# Side-chain recognition between a nanobody and MazF2

The target is the bacterial mRNA interferase MazF2.

Target sequence: MTSKSFLIIQANEFNRSKINTVIVAVITSNLALASAPGNVHLGSRSSGLPKESVVNISQLITIDRRFLTERIRPIEPQKMKEVEAGIRLVLAL

Starting nanobody, numbered sequentially along the chain: QVQLQESGGGSVQAGGSLTLSCAASGYTPSTKQWGWFRQAPGKENEGVAAIDRKTGTATYADSVKGRFTISRDNAKDTVYLRMNSLKPEDTAIYYCASFDPPDERYIFSIYWGQGTQVTVSS

In silico complex, binder last:
């Protein structure tokens, strides 16, 4: 059994289309990464994940949408603002 | 947390039939789609069939239309894939998965198991 967690950063206009892929940010329990520029800490209760975690903004990847097996909950709006800022930083936007 | 168990794989001669089962343990919301995907040696994963648990609407890959039937038994939290007129090209590891559609700004988890082997000999 393998388990990984992700934040959906792809807009719903694309999620509702016939595209077979989805763009996500990797979530890791390696808390040392919380100090990396742009990364965002998630508490376990607010995220619904079993451990404190970090949204790793340097790992934005494309995956097949059929691998999305369990929707947990929406990220808190304030944390999403931090994620958006991190994405702009990492991608020089 | 949902756990899915595949069963029913095996070896069969071309033209034969098999039925795969996928049983859930734990809570499964009625809005989830369930389905099967497969991976043959040296090929990318291929979606095979999916069923909307609430409406019963089924979709199929073109390669299996008319030969495979997906069905559900919501009382047992089980989904079946009846495979008829099997061809050697159907040889693959078949994975059952419960899918949630992507939703912006949501946290998701990915789980997958070992699958069940289907081998079709000529």
């Amino acid at each position: 059994m393998t388990s990984k967690s992700f934040l959906i950063i792809q807009a719903n206009e694309f999620n509702r289309s016939k595209i077979n892929t989805v763009i996500v940010a990797v979530i890791t329990s390696n808390l040392a990464l919380a100090s990396a520029p742009g990364n965002v800490h998630l508490g376990s209760r607010s995220s619904g994940l079993p451990k404190e975690s970090v949204v790793n903004i340097s790992q934005l990847i494309t995956i097949d949408r059929r691998f999305l097996t369990e929707r947990i909950r929406p990220i808190e709006p304030q944390k999403m603002k931090e994620v958006e800022a991190g994405i702009r930083l990492v991608l020089a936007l | 947390q949902v756990q899915l168990q595949e069963s029913g794989g095996g070896s069969v001669q071309a033209g034969g039939s098999l039925t795969l089962s996928c049983a859930a343990s734990g809570y499964t919301p009625s809005t989830k789609q369930w389905g099967w995907f497969r991976q043959a040696p040296g090929k990318e994963n291929e979606g095979v069939a999916a069923i909307d648990r609430k409406t019963g609407t089924a979709t199929y890959a073109d390669s299996v239309k008319g030969r495979f039937t997906i069905s559900r038994d919501n009382a047992k939290d089980t989904v079946y894939l009846r495979m008829n007129s099997l061809k050697p090209e159907d040889t693959a590891i078949y994975y059952c998965a419960s899918f949630d559609p992507p939703d912006e700004r949501y946290i998701f988890s990915i789980y997958w198991g070992q699958g069940t082997q289907v081998t079709v000999s000529s």

All structures and binding outcomes here are computed predictions, with no measurements behind them.

## The body of CDR3

The first step is p.Asp100Pro/p.Tyr106Val. Binder Asp100 hydrogen-bonds to the backbone of target Leu68 and Arg71, while Tyr106 lies against target Arg71, Arg73 and Pro74. Applied to the starting design, the incumbent for now, the pair yields a far looser predicted binder. No reliable pose emerges, so neither replacement can be singled out.

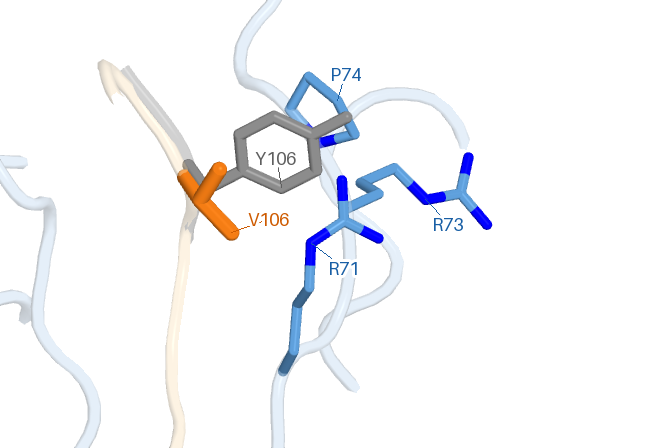
The site of p.Tyr106Val beside target Arg71, Arg73 and Pro74, with old side chains gray, new ones orange and target residues blue. Each close-up shows one of several predicted models, with close polar atoms joined by dashes; the text goes by what most predictions agree on, which may be fewer bonds.

Next, p.Phe99Tyr/p.Tyr106Ser alters the same tyrosine and a ring resting on target Arg66. Predicted binding comes out far weaker than for the incumbent. The complex is too uncertain to interpret, though serine offers little packing surface.

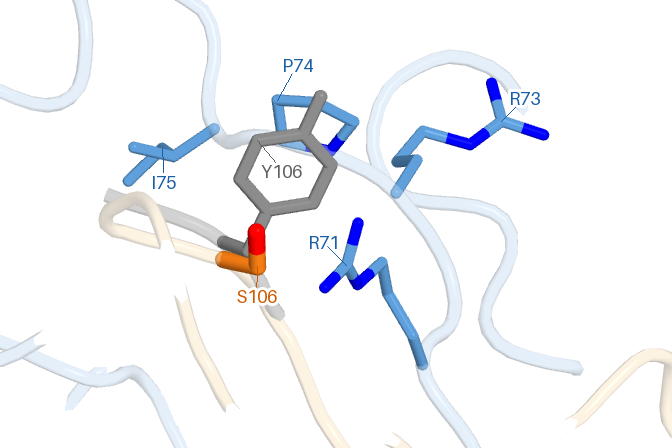
The site of p.Tyr106Ser, with target Arg71, Arg73, Pro74 and Ile75.

In p.Ile107Pro/p.Phe108Leu, both old residues pair with the target's backbone. Ile107 also nestles among target Ile27, Leu49, Ile72 and Ile75, and Phe108 against Ile8, Leu68, Glu70 and Arg71. The predicted outcome is a large loss of affinity, without a dependable pose. Proline lacks an amide hydrogen and may interrupt the pairing.

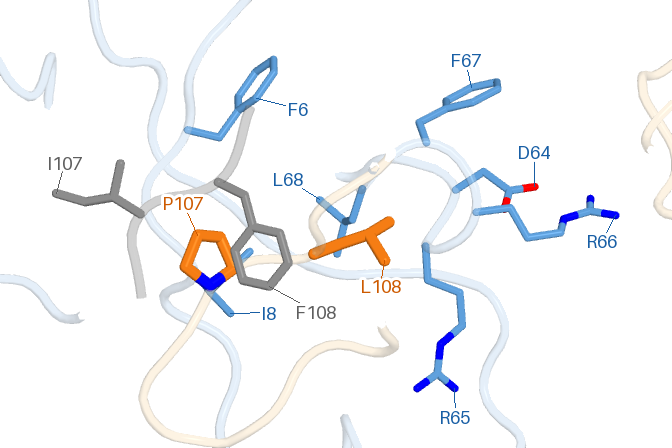
The p.Ile107Pro/p.Phe108Leu variant laid onto the earlier pose, with target Phe6, Ile8 and Asp64 through Leu68.

The step p.Asp103His/p.Arg105Val/p.Phe108Trp changes that phenylalanine and two salt-bridging residues: Asp103 pairs with target Arg71, and Arg105 with target Glu84. The variant shows much poorer predicted binding. Its placement is unresolved, but losing both charges is a plausible cause.

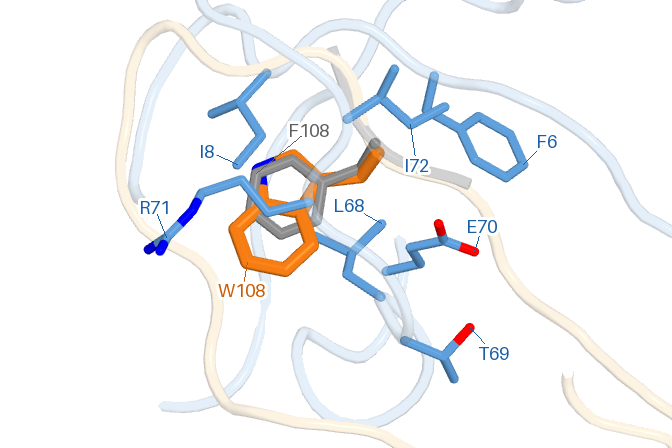
The site of p.Phe108Trp, with target Phe6, Ile8 and Leu68 through Ile72.

With p.Tyr106Asn/p.Phe108Arg, polar side chains replace the two rings flanking target Arg71. Affinity is expected to fall steeply, and no convincing complex forms. A new positive charge near that arginine may be unwelcome.

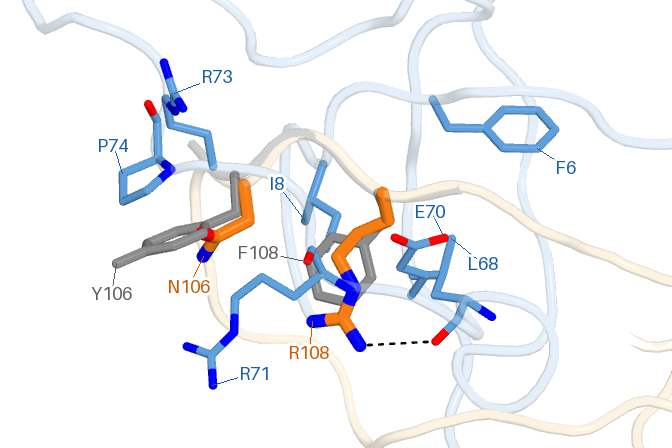
The sites of p.Tyr106Asn/p.Phe108Arg, with target Phe6, Ile8, Leu68, Arg71 and neighbours.

## Around target Thr69 and Glu70

In p.Tyr106Val/p.Ser109Arg/p.Ile110Ser, the tyrosine changes alongside Ser109, which hydrogen-bonds to target Ser5, and Ile110, which touches target Phe6 and Phe67. The set yields a tighter predicted binder and becomes the incumbent. Val106 keeps the tyrosine's partners, Arg109 bridges to target Glu70 and reaches Leu49 and Ile72, and Ser110 bonds to the backbone of Phe67. The new polar contacts may explain the gain, though none is tested alone.

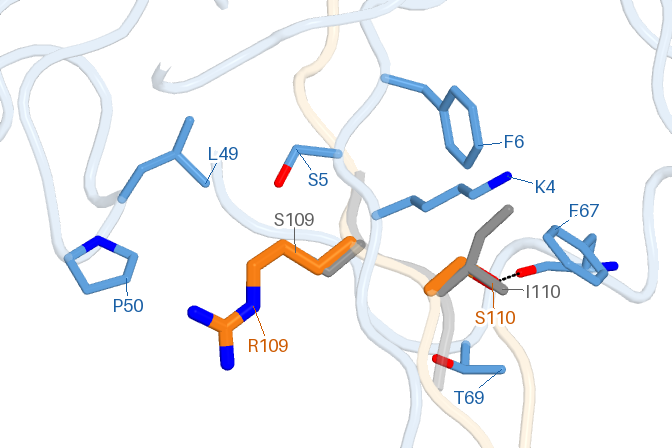
The sites of p.Ser109Arg/p.Ile110Ser, with target Lys4, Ser5, Phe6, Leu49, Phe67 and Thr69.

The step p.Phe99Ile/p.Asp100Pro revisits the ring on target Arg66 and the aspartate bonded to target Leu68 and Arg71. Modelled binding comes out stronger, and both replacements are kept. Ile99 still meets Arg66, while Pro100 trades hydrogen bonds for contact with target Thr69, perhaps stiffening the loop. Both replacements from the first step are now accommodated, suggesting that their effect depends on the surrounding sequence.

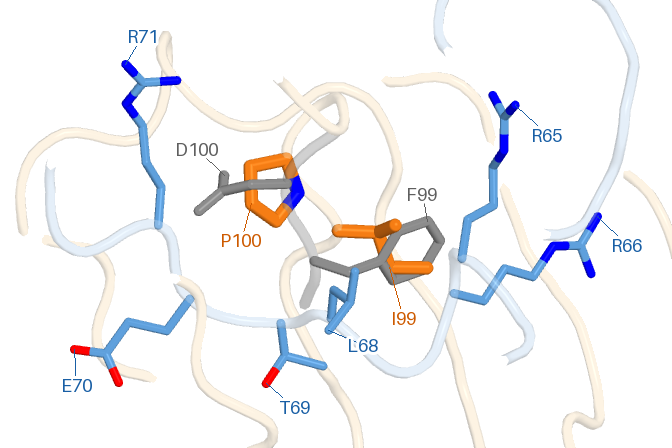
The sites of p.Phe99Ile/p.Asp100Pro, with target Arg65, Arg66 and Leu68 through Arg71.

## The loop tip and the stretch that follows

At the tip, p.Pro102Val/p.Glu104Lys replaces a proline touching target Asn15 and a glutamate that lies on target Ala11 and bonds to Asn12. The prediction is a large loss of affinity. Val102 gains neighbours and Lys104 bridges to target Glu84, but binder Arg105 loses its own bridge there, and Asp103 its bond to Asn12. The new contacts seem to displace more useful ones.

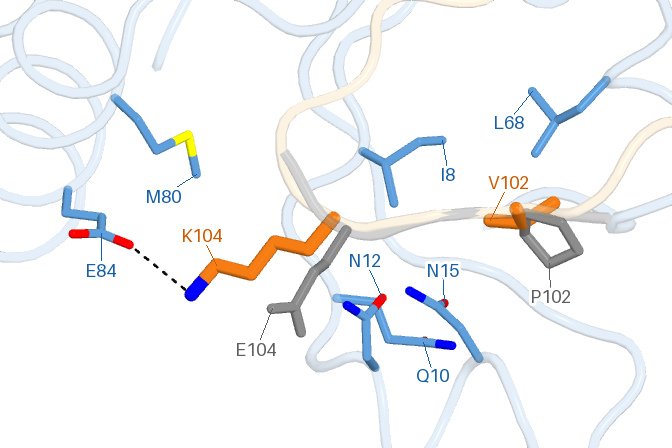
The sites of p.Pro102Val/p.Glu104Lys, with target Ile8, Asn12, Asn15, Met80 and Glu84.

In p.Ile99Tyr/p.Arg109Gln/p.Tyr111Leu, the old residues respectively touch target Arg66, bridge to Glu70 and bond through the backbone to Thr69. The variant shows poorer predicted binding. Tyr99 stays on Arg66, Gln109 bonds to target Ser5, and Leu111 meets Ser3 and Glu70. The salt bridge disappears, as does binder Phe37's contact with target Arg66 and Phe67; either loss could matter.

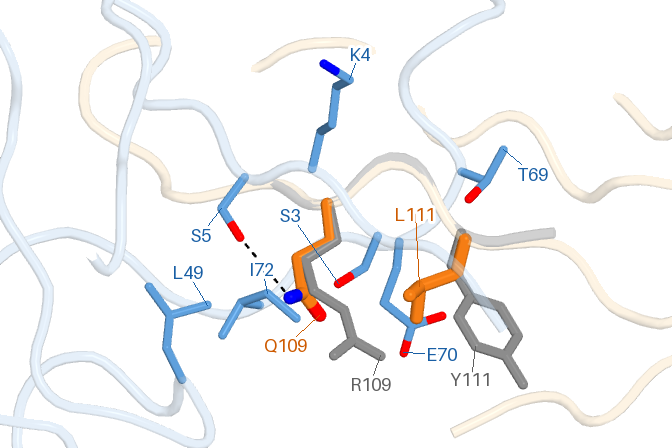
The sites of p.Arg109Gln/p.Tyr111Leu, with target Ser3 through Ser5, Thr69, Glu70 and Ile72.

The step p.Pro102Tyr/p.Arg105Gln/p.Ile107Phe alters the contact with target Asn15, the bridge to Glu84 and the side chain beside Ile27 and Ile75. Affinity is expected to drop sharply. With no trustworthy pose, the missing charge and crowding by the rings remain conjectures.

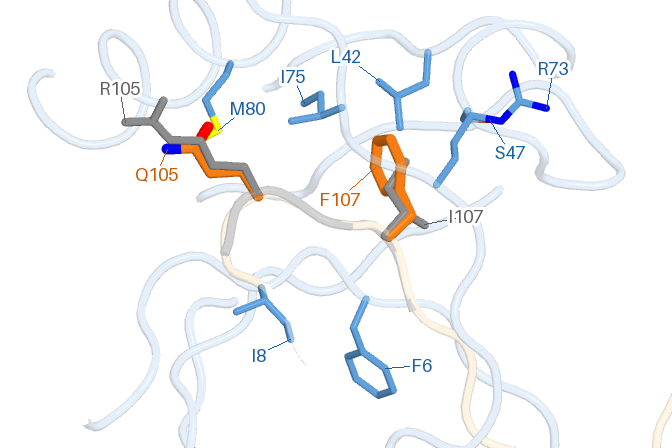
The sites of p.Arg105Gln/p.Ile107Phe, with target Phe6, Ile8, Leu42, Ser47, Ile75 and Met80.

Next, p.Phe108Asn/p.Tyr111Ile removes the ring between target Ile8 and Arg71 and the tyrosine whose backbone bonds to Thr69. The pair yields a tighter predicted binder, the new incumbent. Asn108 retains backbone pairing with target Phe6 and adds a hydrogen bond to the backbone of Glu70; Ile111 rests on Ser3 and Glu70. A compact polar group apparently can stand in for the ring, though the two replacements cannot be credited separately.

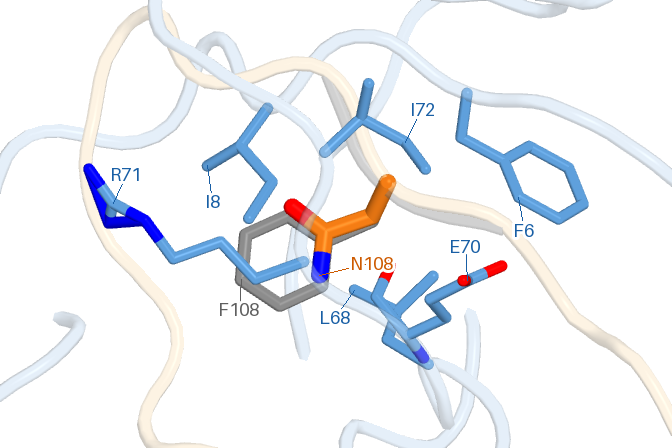
The site of p.Phe108Asn, with target Phe6, Ile8, Leu68 and Glu70 through Ile72.

The step p.Glu104Met/p.Ile111Leu changes that new isoleucine and the glutamate, which bonds to target Asn12 but sits near the like charge of Glu13. Predicted binding comes out weaker. Met104 shifts toward target Ile9 and Gln10, keeping only its backbone bond to Asn12, and Leu111 withdraws from Ser3 and Glu70. Lost contact may outweigh any relief of repulsion.

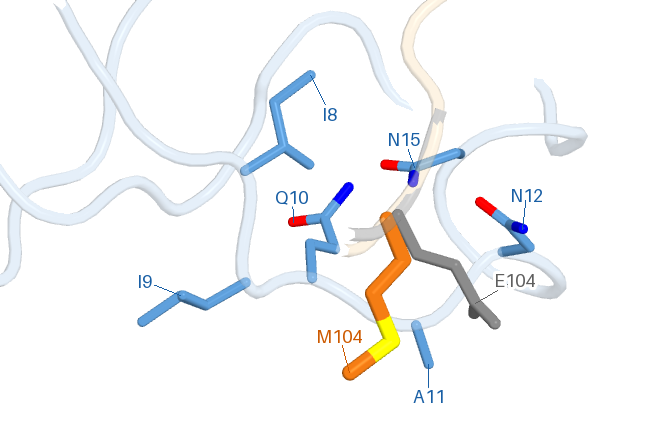
The site of p.Glu104Met, with target Ile8 through Asn12, and Asn15.

In p.Arg105Phe/p.Val106Ile/p.Ile107Val, the old residues bridge to target Glu84, cover Pro74 and pack beside Ile27, respectively. A large loss of affinity is predicted, with no credible pose. Two replacements are conservative, making the arginine's removal the obvious, unproven suspect.

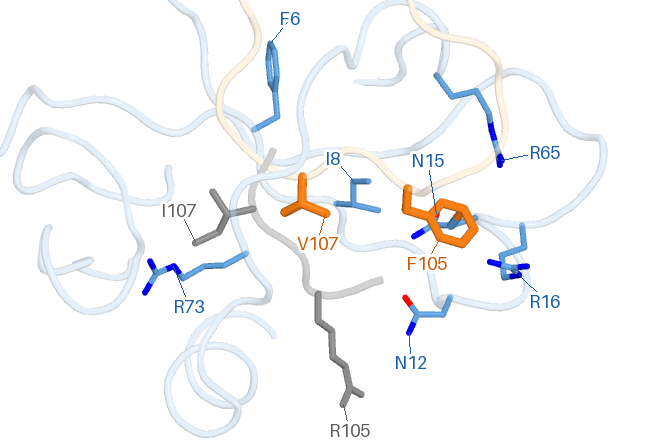
The sites of p.Arg105Phe/p.Ile107Val, with target Phe6, Ile8, Asn12, Asn15, Arg16, Arg65 and Arg73.

The step p.Asp103Ser/p.Ile107Gln exchanges the partner of target Asn12 and Arg71, along with the isoleucine in the target's hydrophobic patch. The variant shows much poorer predicted binding and cannot be placed reliably. Serine cannot form the salt bridge, and glutamine probably suits nonpolar surroundings badly.

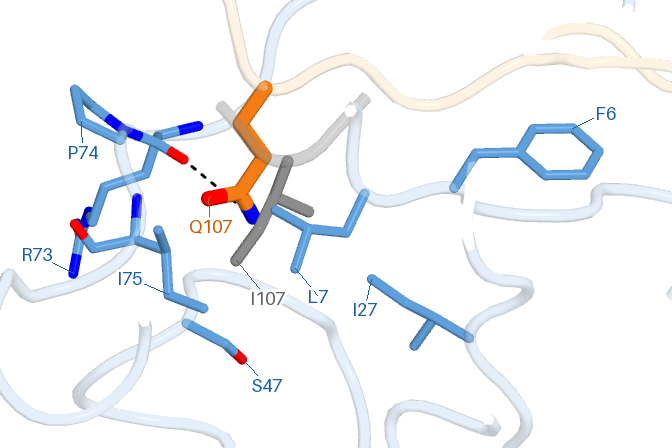
The site of p.Ile107Gln, with target Phe6, Leu7, Ile27, Ser47 and Arg73 through Ile75.

## Both flanks of CDR3

In p.Ala97Pro/p.Pro102Val/p.Asn108Gly, the alanine touches target Thr69, the proline Asn15 and Arg65, and the asparagine Leu68 and Glu70. Affinity is expected to decrease greatly. Pro97 stays on Thr69, but Gly108 keeps only its backbone pairing. Val102 again gains contacts while binder Asp103 loses its bond to target Asn12, hinting that proline at 102 helps position the tip.

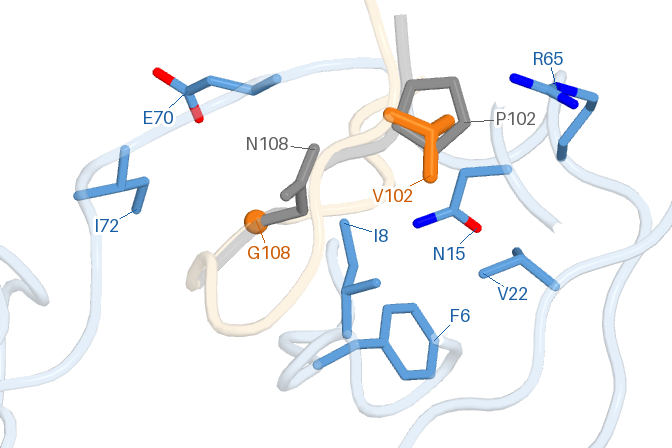
The sites of p.Pro102Val/p.Asn108Gly, with target Phe6, Ile8, Asn15, Val22, Arg65 and Glu70.

The step p.Glu104Pro/p.Ser110Thr replaces the glutamate at target Asn12 and the serine bonded to the backbone of Lys4 and Phe67. It yields a binder predicted to be about equivalent, and the incumbent stays. Pro104 only grazes the target, while Thr110 preserves serine's bonds and adds packing on Phe67. Gains and losses may cancel, or Glu104 may contribute little overall.

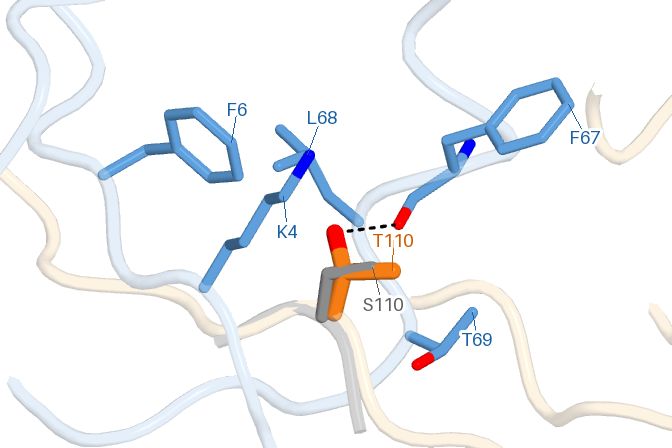
The site of p.Ser110Thr, with target Lys4, Phe6 and Phe67 through Thr69.

In p.Asp103Asn/p.Arg109Lys, similar side chains replace the partners of target Arg71 and Glu70. Predicted binding comes out far weaker. Asn103 still bonds to target Asn12 and Lys109 finds Ser3, but both salt bridges vanish, which probably explains the decline. Keeping a positive charge at 109 does not guarantee the pairing.

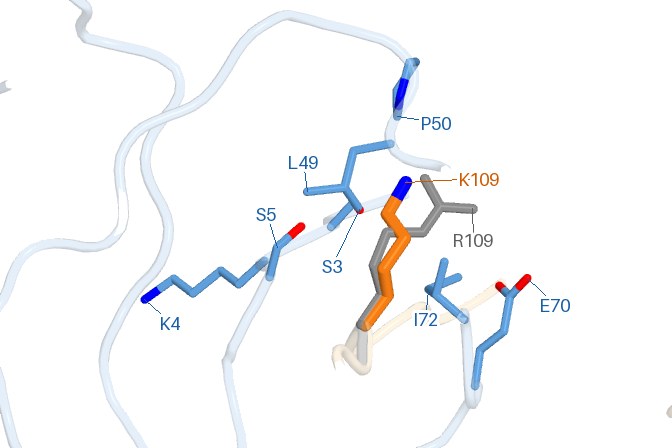
The site of p.Arg109Lys, with target Ser3 through Ser5, Leu49, Pro50, Glu70 and Ile72.

## The whole interface

The best design is p.Phe99Ile/p.Asp100Pro/p.Tyr106Val/p.Phe108Asn/p.Ser109Arg/p.Ile110Ser/p.Tyr111Ile. It is predicted to bind far better than the start, with a confidently modelled interface.

Final sequence: QVQLQESGGGSVQAGGSLTLSCAASGYTPSTKQWGWFRQAPGKENEGVAAIDRKTGTATYADSVKGRFTISRDNAKDTVYLRMNSLKPEDTAIYYCASIPPPDERVINRSIWGQGTQVTVSS

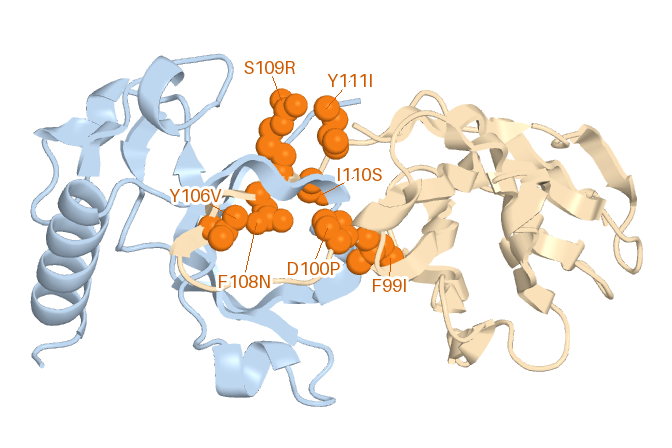
The final complex, with target pale blue, binder pale orange and side chains that differ from the start as orange spheres.

The predictions favor an extended CDR3 whose residues 105 to 110 pair with the backbone of the target's strands. Its charges are complementary: Asp103 faces target Arg71, Arg105 faces Glu84, and Arg109 faces Glu70. Ile107 supplies a branched hydrophobic side chain to the patch around target Ile27, Leu49, Ile72 and Ile75.

Around this core, the models favor prolines at binder positions 100 and 102, aliphatic side chains at 99, 106 and 111, asparagine at 108, and a small hydroxyl-bearing residue at 110. Position 104 appears less demanding, since it accepts proline alongside Thr110.

The predictions argue against removing the salt bridges, altering Ile107, or adding tip contacts that dislodge the bond between binder Asp103 and target Asn12. Every step combines replacements, so these preferences for individual positions remain inferences.